Student: The target is an IS3 family transposase from Streptomyces: MNRFQFVADHARRFGVKRLRQVLGIARSSFYYWCRTAPLRAARQAADAQLAAKIREVHRDSDGTYGVPRITAELCGNGQQVNHKRVARLMRSIGLAGLRLRKRHRTTSRTRLR

The starting antibody Fv, with its heavy chain (HC) and light chain (LC) each numbered sequentially, is: VH: EVQLQQSGPELVKPGASVKMSCKASGYTFTNKQMHWVKQKPGQGLEWIGYINPKNGKTKYNEKFKGKATLTSDKSSSTAYMELSSLTSEDSAVYYCARAPSLGYWGQGTLVTVSA VL: DIVMTQSPATLSVTPGDRVSLSCRASQSVELQLHWYRQKSHESPRLLIKYATELESGIPSRFSGSGSGSDFTLSINSVEPEDVGVYYCQNDYTKTLTFGSGTKLEIK

Backbone model:
């Protein structure tokens, strides 16, 4: 939760002016943030919707798809999305893909037969 | 156009097994999970499980473990479900449906178990 | 398992009515909630995916709302073709569960 949201959430109890002053927020910045709330709500809803699709694609791949494959799958389903947005949302919901790794990078290794 | 064509109705005796099919067309079969759903006459929908045709991995509803077996054949783009040790409780329509969000359903296979 | 509870069990309406069907999950499923209609002797048909997204080809009189554990399917002007049973379903985990359904009838 950012400082603007903190002020909005607690304004009734502690007052906007006091909270702004404690948190170092200019009055005009806070009220601009309030005026733009509908746009932020719309973006949050769109992000939540996209995150749900990302979670489903990731789960259906048994957790193996990373950002490039998830982006390709979503775009193939008609979703307008780029890899940066997918990467950001995957980080925000704690998902990552899986890659097969090369063998050990050292020059020696004991193998079990 | 995505289509899922299921095999025809089955009339079977208690204790027997039945294997039904779901032939997929209009998409790359190995790219999507196939789910199976049971519906007893006049009742709701009950999820049986899924198969991932790419690697053969399955997940079953605990109620259907030991009852249902899900397989697929990549070369024919066909998913299969086998029901074993049939009883009257297995009399139902069985649907295949493709993930995600189960947007595509087969027409259903009616199984009737009668003495 | 996540239990999906639908209400009412049966809803009788007049064409043109606005109706709302309820679906509750026993725990949060976030937006992983989908709505289907099943007409008599037909396969289920997806109406709404991810709680609010209208499936392609579904009339705009259908809409979905909610998130978490409390969801609503709305029909803003019921038509006779809307008769059938409506199911909600979650896929929040790899285990899918359906609601018991709401039967929509015309008076």
């Amino acid at each position: 939760m950012n400082r603007f949201q903190f002020v909005a959430d607690h304004a009734r109890r502690f007052g906007v002016k006091r909270l702004r002053q404690v948190l170092g927020i200019a009055r005009s910045s806070f009220y601009y943030w309030c005026r733009t709330a509908p746009l932020r709500a719309a973006r949050q809803a769109a992000d939540a919707q996209l995150a749900a699709k990302i979670r489903e694609v990731h789960r259906d791949s048994d957790g193996t798809y990373g950002v490039p494959r998830i982006t390709a799958e979503l775009c193939g389903n008609g979703q307008q999305v780029n890899h940066k947005r997918v990467a950001r949302l995957m980080r925000s919901i704690g998902l990552a893909g899986l890659r097969l790794r090369k063998r050990h990078r050292t020059t020696s290794r004991t193998r079990l037969r | 156009e995505v289509q899922l064509q299921q095999s025809g109705p089955e009339l079977v005796k208690p204790g027997a097994s039945v294997k039904m099919s779901c032939k997929a067309s209009g998409y790359t079969f190995t790219n999507k999970q196939m789910h199976w759903v049971k519906q007893k006459p006049g009742q709701g929908l009950e999820w049986i499980g899924y198969i991932n045709p790419k690697n053969g991995k399955t997940k079953y509803n605990e109620k259907f473990k030991g009852k249902a077996t899900l397989t697929s054949d990549k070369s024919s783009s066909t998913a299969y479900m086998e029901l074993s040790s049939l009883t009257s409780e297995d009399s139902a329509v069985y649907y295949c449906a493709r993930a995600p969000s189960l947007g595509y359903w087969g027409q259903g296979t009616l199984v009737t178990v009668s003495a | 398992d996540i239990v999906m509870t639908q209400s009412p069990a049966t809803l009788s309406v007049t064409p043109g009515d606005r109706v709302s069907l309820s679906c509750r999950a026993s725990q949060s499923v976030e937006l992983q909630l989908h709505w289907y209609r099943q007409k008599s002797h037909e396969s289920p048909r997806l109406l709404i995916k991810y709680a609010t997204e209208l499936e392609s080809g579904i009339p705009s009189r259908f809409s979905g709302s909610g998130s978490g554990s409390d969801f609503t399917l709305s029909i803003n002007s019921v038509e006779p073709e809307d008769v059938g049973v409506y199911y909600c379903q979650n896929d929040y985990t790899k285990t899918l569960t359906f609601g018991s359904g709401t039967k929509l009838e015309i008076k």

Tutor: All structures and binding effects here are model predictions, so experiments might show something different.

Student: Is HC Q33K predicted to bind more weakly than the starting design, or more strongly?

Tutor: Probably neither; they are predicted to be roughly equal. Neither settles into a reliable pose, so there are no contacts to compare. The starting design remains the current lead.

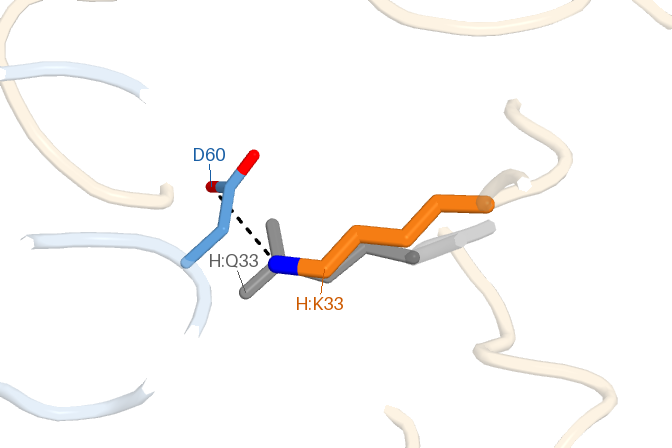
HC Q33K near target D60, with the old side chain gray, the new one orange and target residues blue. Dashes in these pictures mark polar contacts in a single prediction; the description keeps to bonds found in a majority of the models.

Student: Does the candidate with LC E30D + Y50K + E53D + D91K outperform the current lead?

Tutor: No, it is predicted to underperform. Its placement is also uncertain, and no single replacement can be blamed.

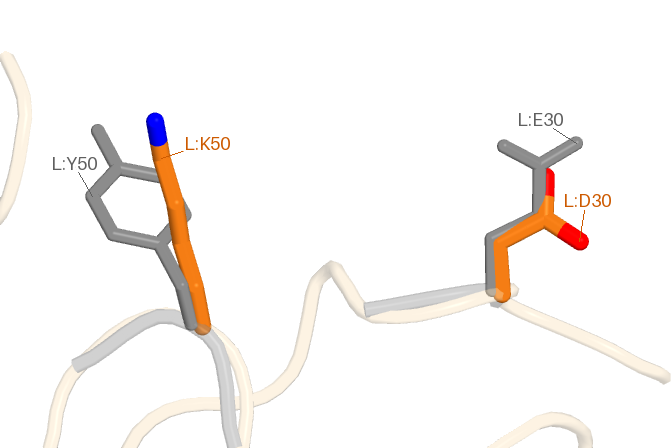
LC Y50K and E30D, with the old binder laid onto the new pose.

Student: Does LC Q32G help or hurt?

Tutor: It helps predicted binding and becomes the current lead. A defined pose now emerges, although this glycine in the first LC loop makes no lasting target contact. Perhaps glutamine interfered with seating the loop, but the contacts do not settle that.

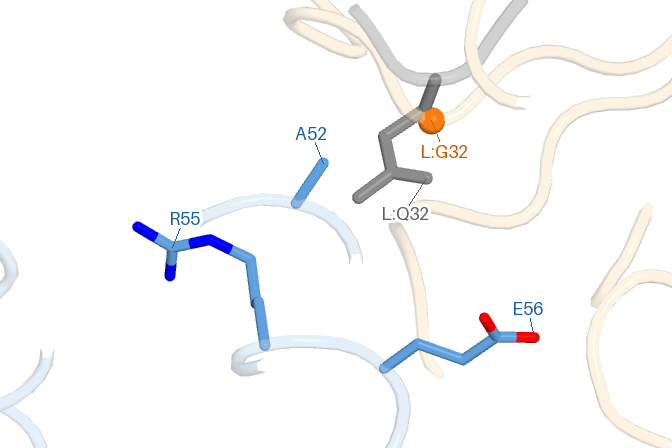
LC Q32G with target A52, R55 and E56.

Student: Could LC G32H boost predicted binding?

Tutor: No, it is predicted to reduce binding. Unlike glycine, histidine rests against target A52. HC K54, HC N55 and LC K94 also gain polar contacts with target Y65 or D62. However, LC E30 and D91 lose their salt bridges to target R55 and R59, and HC P100 leaves target N77. In this setting the losses seem to outweigh the gains, so glycine stays.

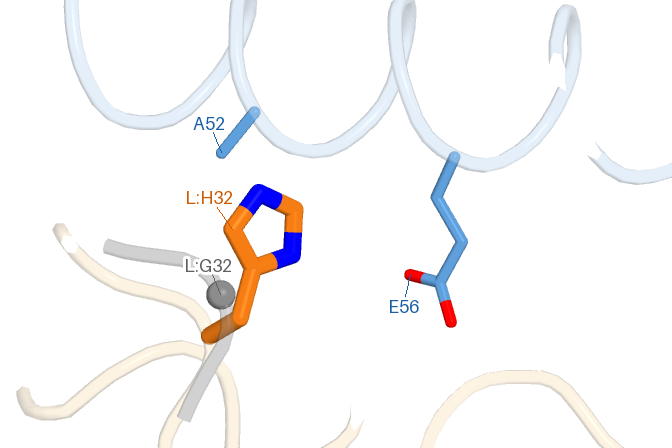
LC G32H with target A52 and E56.

Student: With LC G32 in place, is HC Q33K expected to make the binder attach better?

Tutor: Yes, it is predicted to attach better, and this becomes the current lead. Glutamine, in the first HC loop, hydrogen bonds to the backbone of target D60. Lysine gives up that bond, still lies against D60, and forms a salt bridge with target E73. HC Y50 also gains packing against D60. A positive charge plausibly suits this acidic patch, though it seems to pay only once the binder has a settled pose.

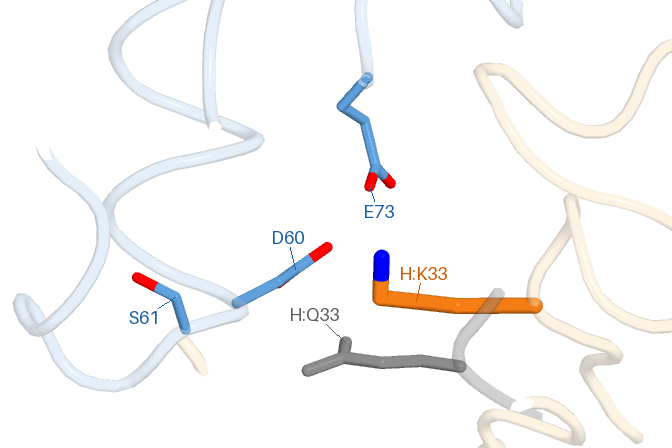
HC Q33K with target D60, S61 and E73.

Student: Is LC Y50I likely to hurt the interaction?

Tutor: Yes, it is predicted to hurt a great deal. In the second LC loop, isoleucine keeps tyrosine's backbone hydrogen bond to target Q49 and its packing on target A52 and K53, and adds packing on Q49. But it has no hydroxyl to bond with target E56. The pose shifts: HC K33 trades target E73 for D62, while HC K32 leaves target G76 and N77 for E73. Losing a partner for E56 may be what unsettles this arrangement.

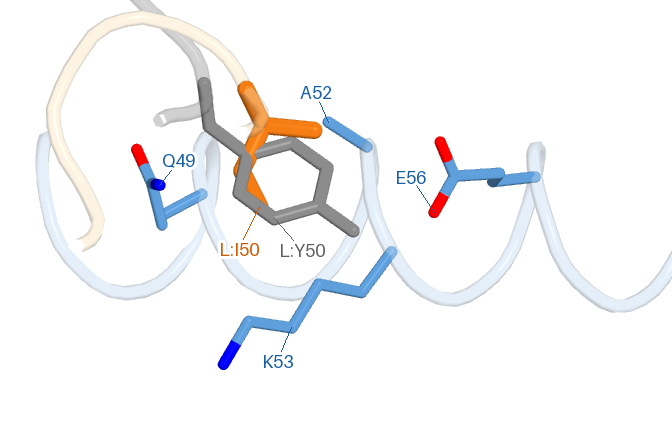
LC Y50I with target Q49, A52, K53 and E56.

Student: Would HC G56D be expected to bind more weakly than the current lead, or more strongly?

Tutor: Probably neither; their predicted binding is similar, so the lead stands. Neither residue at this position in the second HC loop keeps in touch with the target, which may explain why the added charge matters so little.

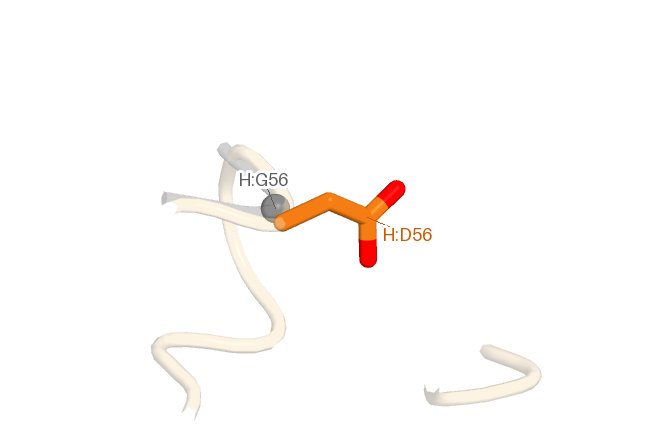
HC G56D, with no target residue close enough to draw.

Student: Does HC K32E with LC Y50P + T52N + D91Q outperform the current lead?

Tutor: No, it is predicted to underperform badly, and no reliable pose remains. In the lead, HC K32 hydrogen bonds to target G76 and N77, LC Y50 to target Q49 and E56, and LC T52 to Q49, while LC D91 forms a salt bridge with target R59. This candidate disturbs all of those anchors at once, so their separate costs are unknown.

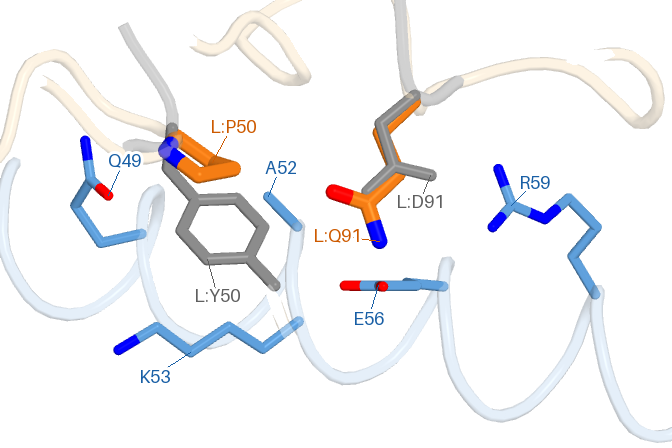
LC Y50P and D91Q, laid onto the earlier design's pose, with target Q49, A52, K53, E56 and R59.

Student: Does HC P100G with LC Y50L + Y92W + K94R help or hurt?

Tutor: It hurts predicted binding severely. HC G100 loses proline's packing on target N77 and only grazes target E56 and D60. LC L50 lacks tyrosine's bond to E56. LC W92 still rests on target R55 but loses the backbone bond to target R59, and LC R94 no longer lies against R59. The pose shifts too. Weaker holds on E56 and R59 could both contribute, but no replacement is isolated.

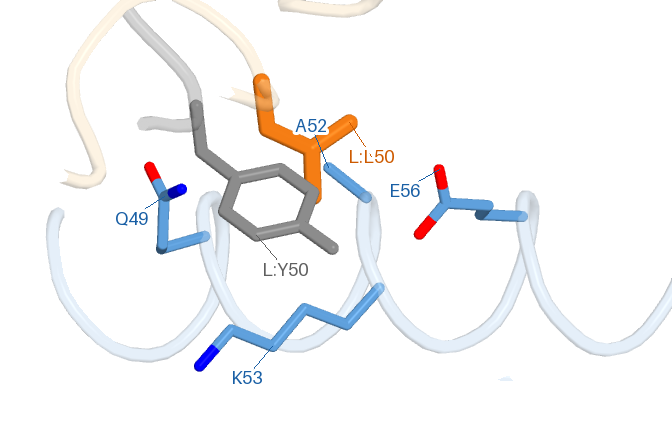
LC Y50L with target Q49, A52, K53 and E56.

Student: Could LC T52S boost predicted binding?

Tutor: No, predicted binding stays about level, and threonine is kept. Both residues carry a hydroxyl and hydrogen bond to target Q49, suggesting that threonine's methyl group adds little.

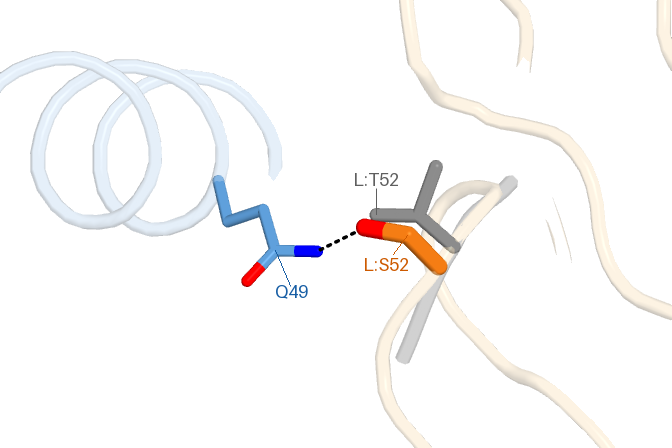
LC T52S with target Q49.

Student: After LC K94D, is the binder expected to attach better?

Tutor: No, it is predicted to attach far less well. Aspartate might seem a natural partner for target R59, but it only packs there, as lysine does, without a salt bridge. The pose shifts, with HC K32 again leaving target G76 and N77, and HC K33 moving from target E73 to D62. The local contacts do not explain so large a drop.

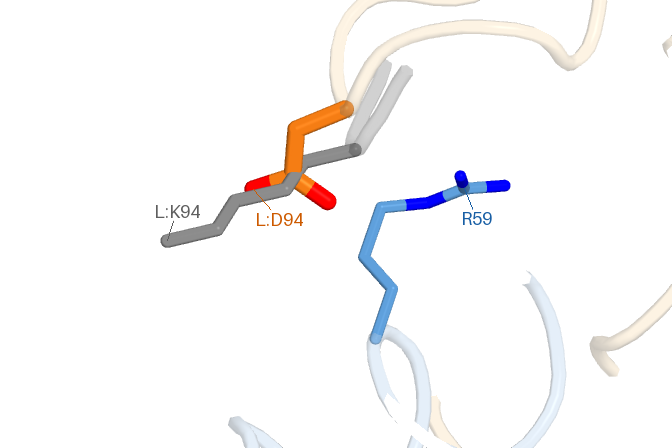
LC K94D with target R59.

Student: Is LC T93G likely to hurt the interaction?

Tutor: Yes, it is expected to hurt. The backbone hydrogen bond to target R59 survives, but neighboring LC K94 loses its packing on R59, and HC K57 loses its bond to the backbone of target D60. Glycine's flexibility may loosen the third LC loop.

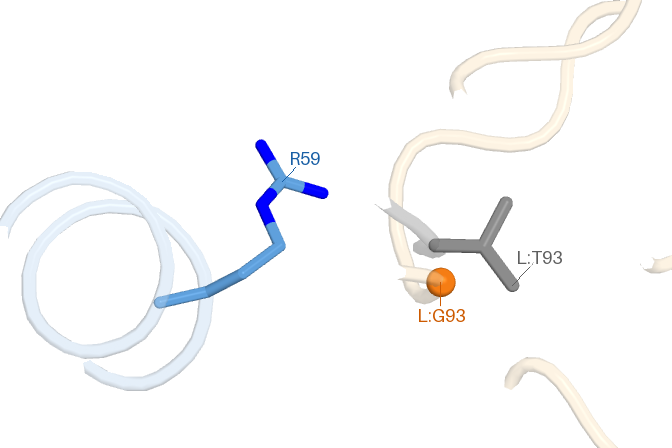
LC T93G with target R59.

Student: Is HC N31S predicted to bind more weakly than the current lead, or more strongly?

Tutor: Probably neither; the predictions come out roughly equal. Neither residue holds on to the target. Nearby HC K33 gains a salt bridge with target D60, but with no clear predicted benefit, so asparagine stays.

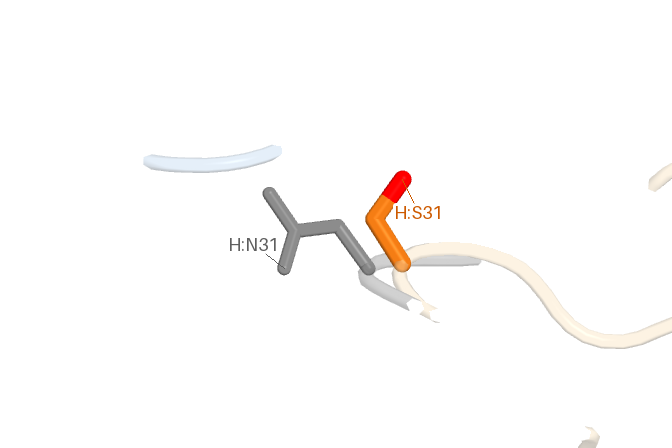
HC N31S, with no target residue close enough to draw.

Student: Does HC Y50H outperform the current lead?

Tutor: No, it is predicted to underperform. This tyrosine, in the second HC loop, lies against target D60 and hydrogen bonds to its backbone. Histidine does neither, perhaps because it is too short. HC K57 also loses its bond to D60, and HC K33 switches from target E73 to D62.

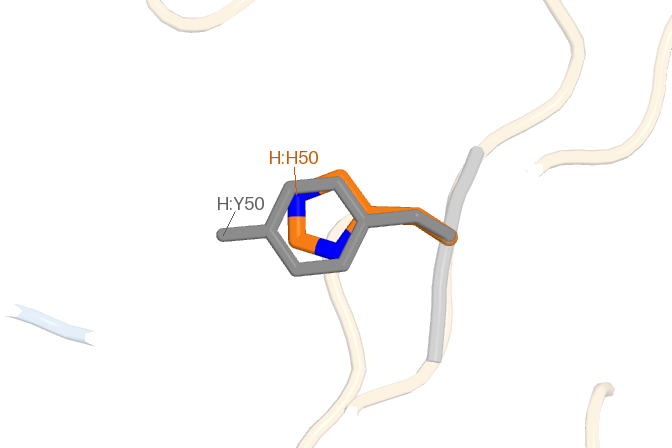
HC Y50H, with the old binder laid onto the new pose.

Student: Does HC K32H with LC G32H + Y50I + K94D help or hurt?

Tutor: It helps predicted binding and becomes the current lead, although each LC replacement is unfavorable alone. The pose shifts. HC H32 gives up lysine's bonds to target G76 and N77, instead hydrogen bonding to target D60 and E73. HC K33 trades E73 for a salt bridge with target D62 and gains hydrogen bonds to target R59 and D60, while HC Y50 and K57 lose contacts with D60.

Where glycine made no steady contact, LC H32 packs against target A52, R55 and E56 and hydrogen bonds to E56. LC I50 lies against target Q49, A52 and E56, and LC D94 only brushes R59. One reading is that isoleucine makes room for histidine, which takes over tyrosine's bond to E56. That would fit both faring poorly alone, but the gain can only be credited to the combination.

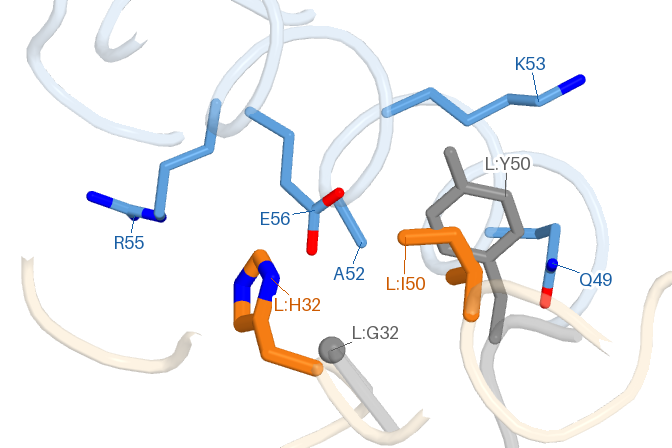
LC Y50I and G32H with target Q49, A52, K53, R55 and E56.

Student: Which design is best overall?

Tutor: This one, carrying HC K32H + Q33K and LC Q32H + Y50I + K94D relative to the start. Its predicted binding is far better than the starting design's, and its modelled interface is moderately confident.

Its sequence is: VH: EVQLQQSGPELVKPGASVKMSCKASGYTFTNHKMHWVKQKPGQGLEWIGYINPKNGKTKYNEKFKGKATLTSDKSSSTAYMELSSLTSEDSAVYYCARAPSLGYWGQGTLVTVSA VL: DIVMTQSPATLSVTPGDRVSLSCRASQSVELHLHWYRQKSHESPRLLIKIATELESGIPSRFSGSGSGSDFTLSINSVEPEDVGVYYCQNDYTDTLTFGSGTKLEIK

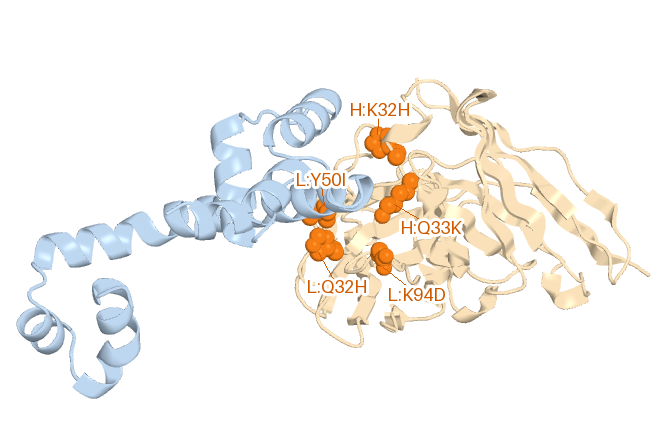
The whole final complex, with the target pale blue, the binder pale orange and side chains that differ from the start as orange spheres.

Student: What does this target want from a binder?

Tutor: The predictions favor hydrogen bond donors and positive charges facing its acidic residues. HC H32 serves target D60 and E73, while HC K33, N52 and K57 gather around target D62. Target E56 takes hydrogen bonds from LC H32, LC H34 and HC S101.

Along the target helix, they favor nonpolar side chains at LC L31 and I50 against A48, Q49 and A52, a small hydroxyl residue at LC 52 for Q49, and an acid at LC 53 for K53. Target R59 is held by backbone bonds from LC D91 and Y92.

They disfavor removing LC Y50's hydroxyl without another partner for target E56 and, at least in the earlier pose, glycine at LC 93 or histidine at HC 50. The replacements at HC 31 and 56, which make no steady contact, offer little. Above all, avoid adopting LC H32, I50 or D94 singly, since their predicted benefit appears only together and alongside HC H32.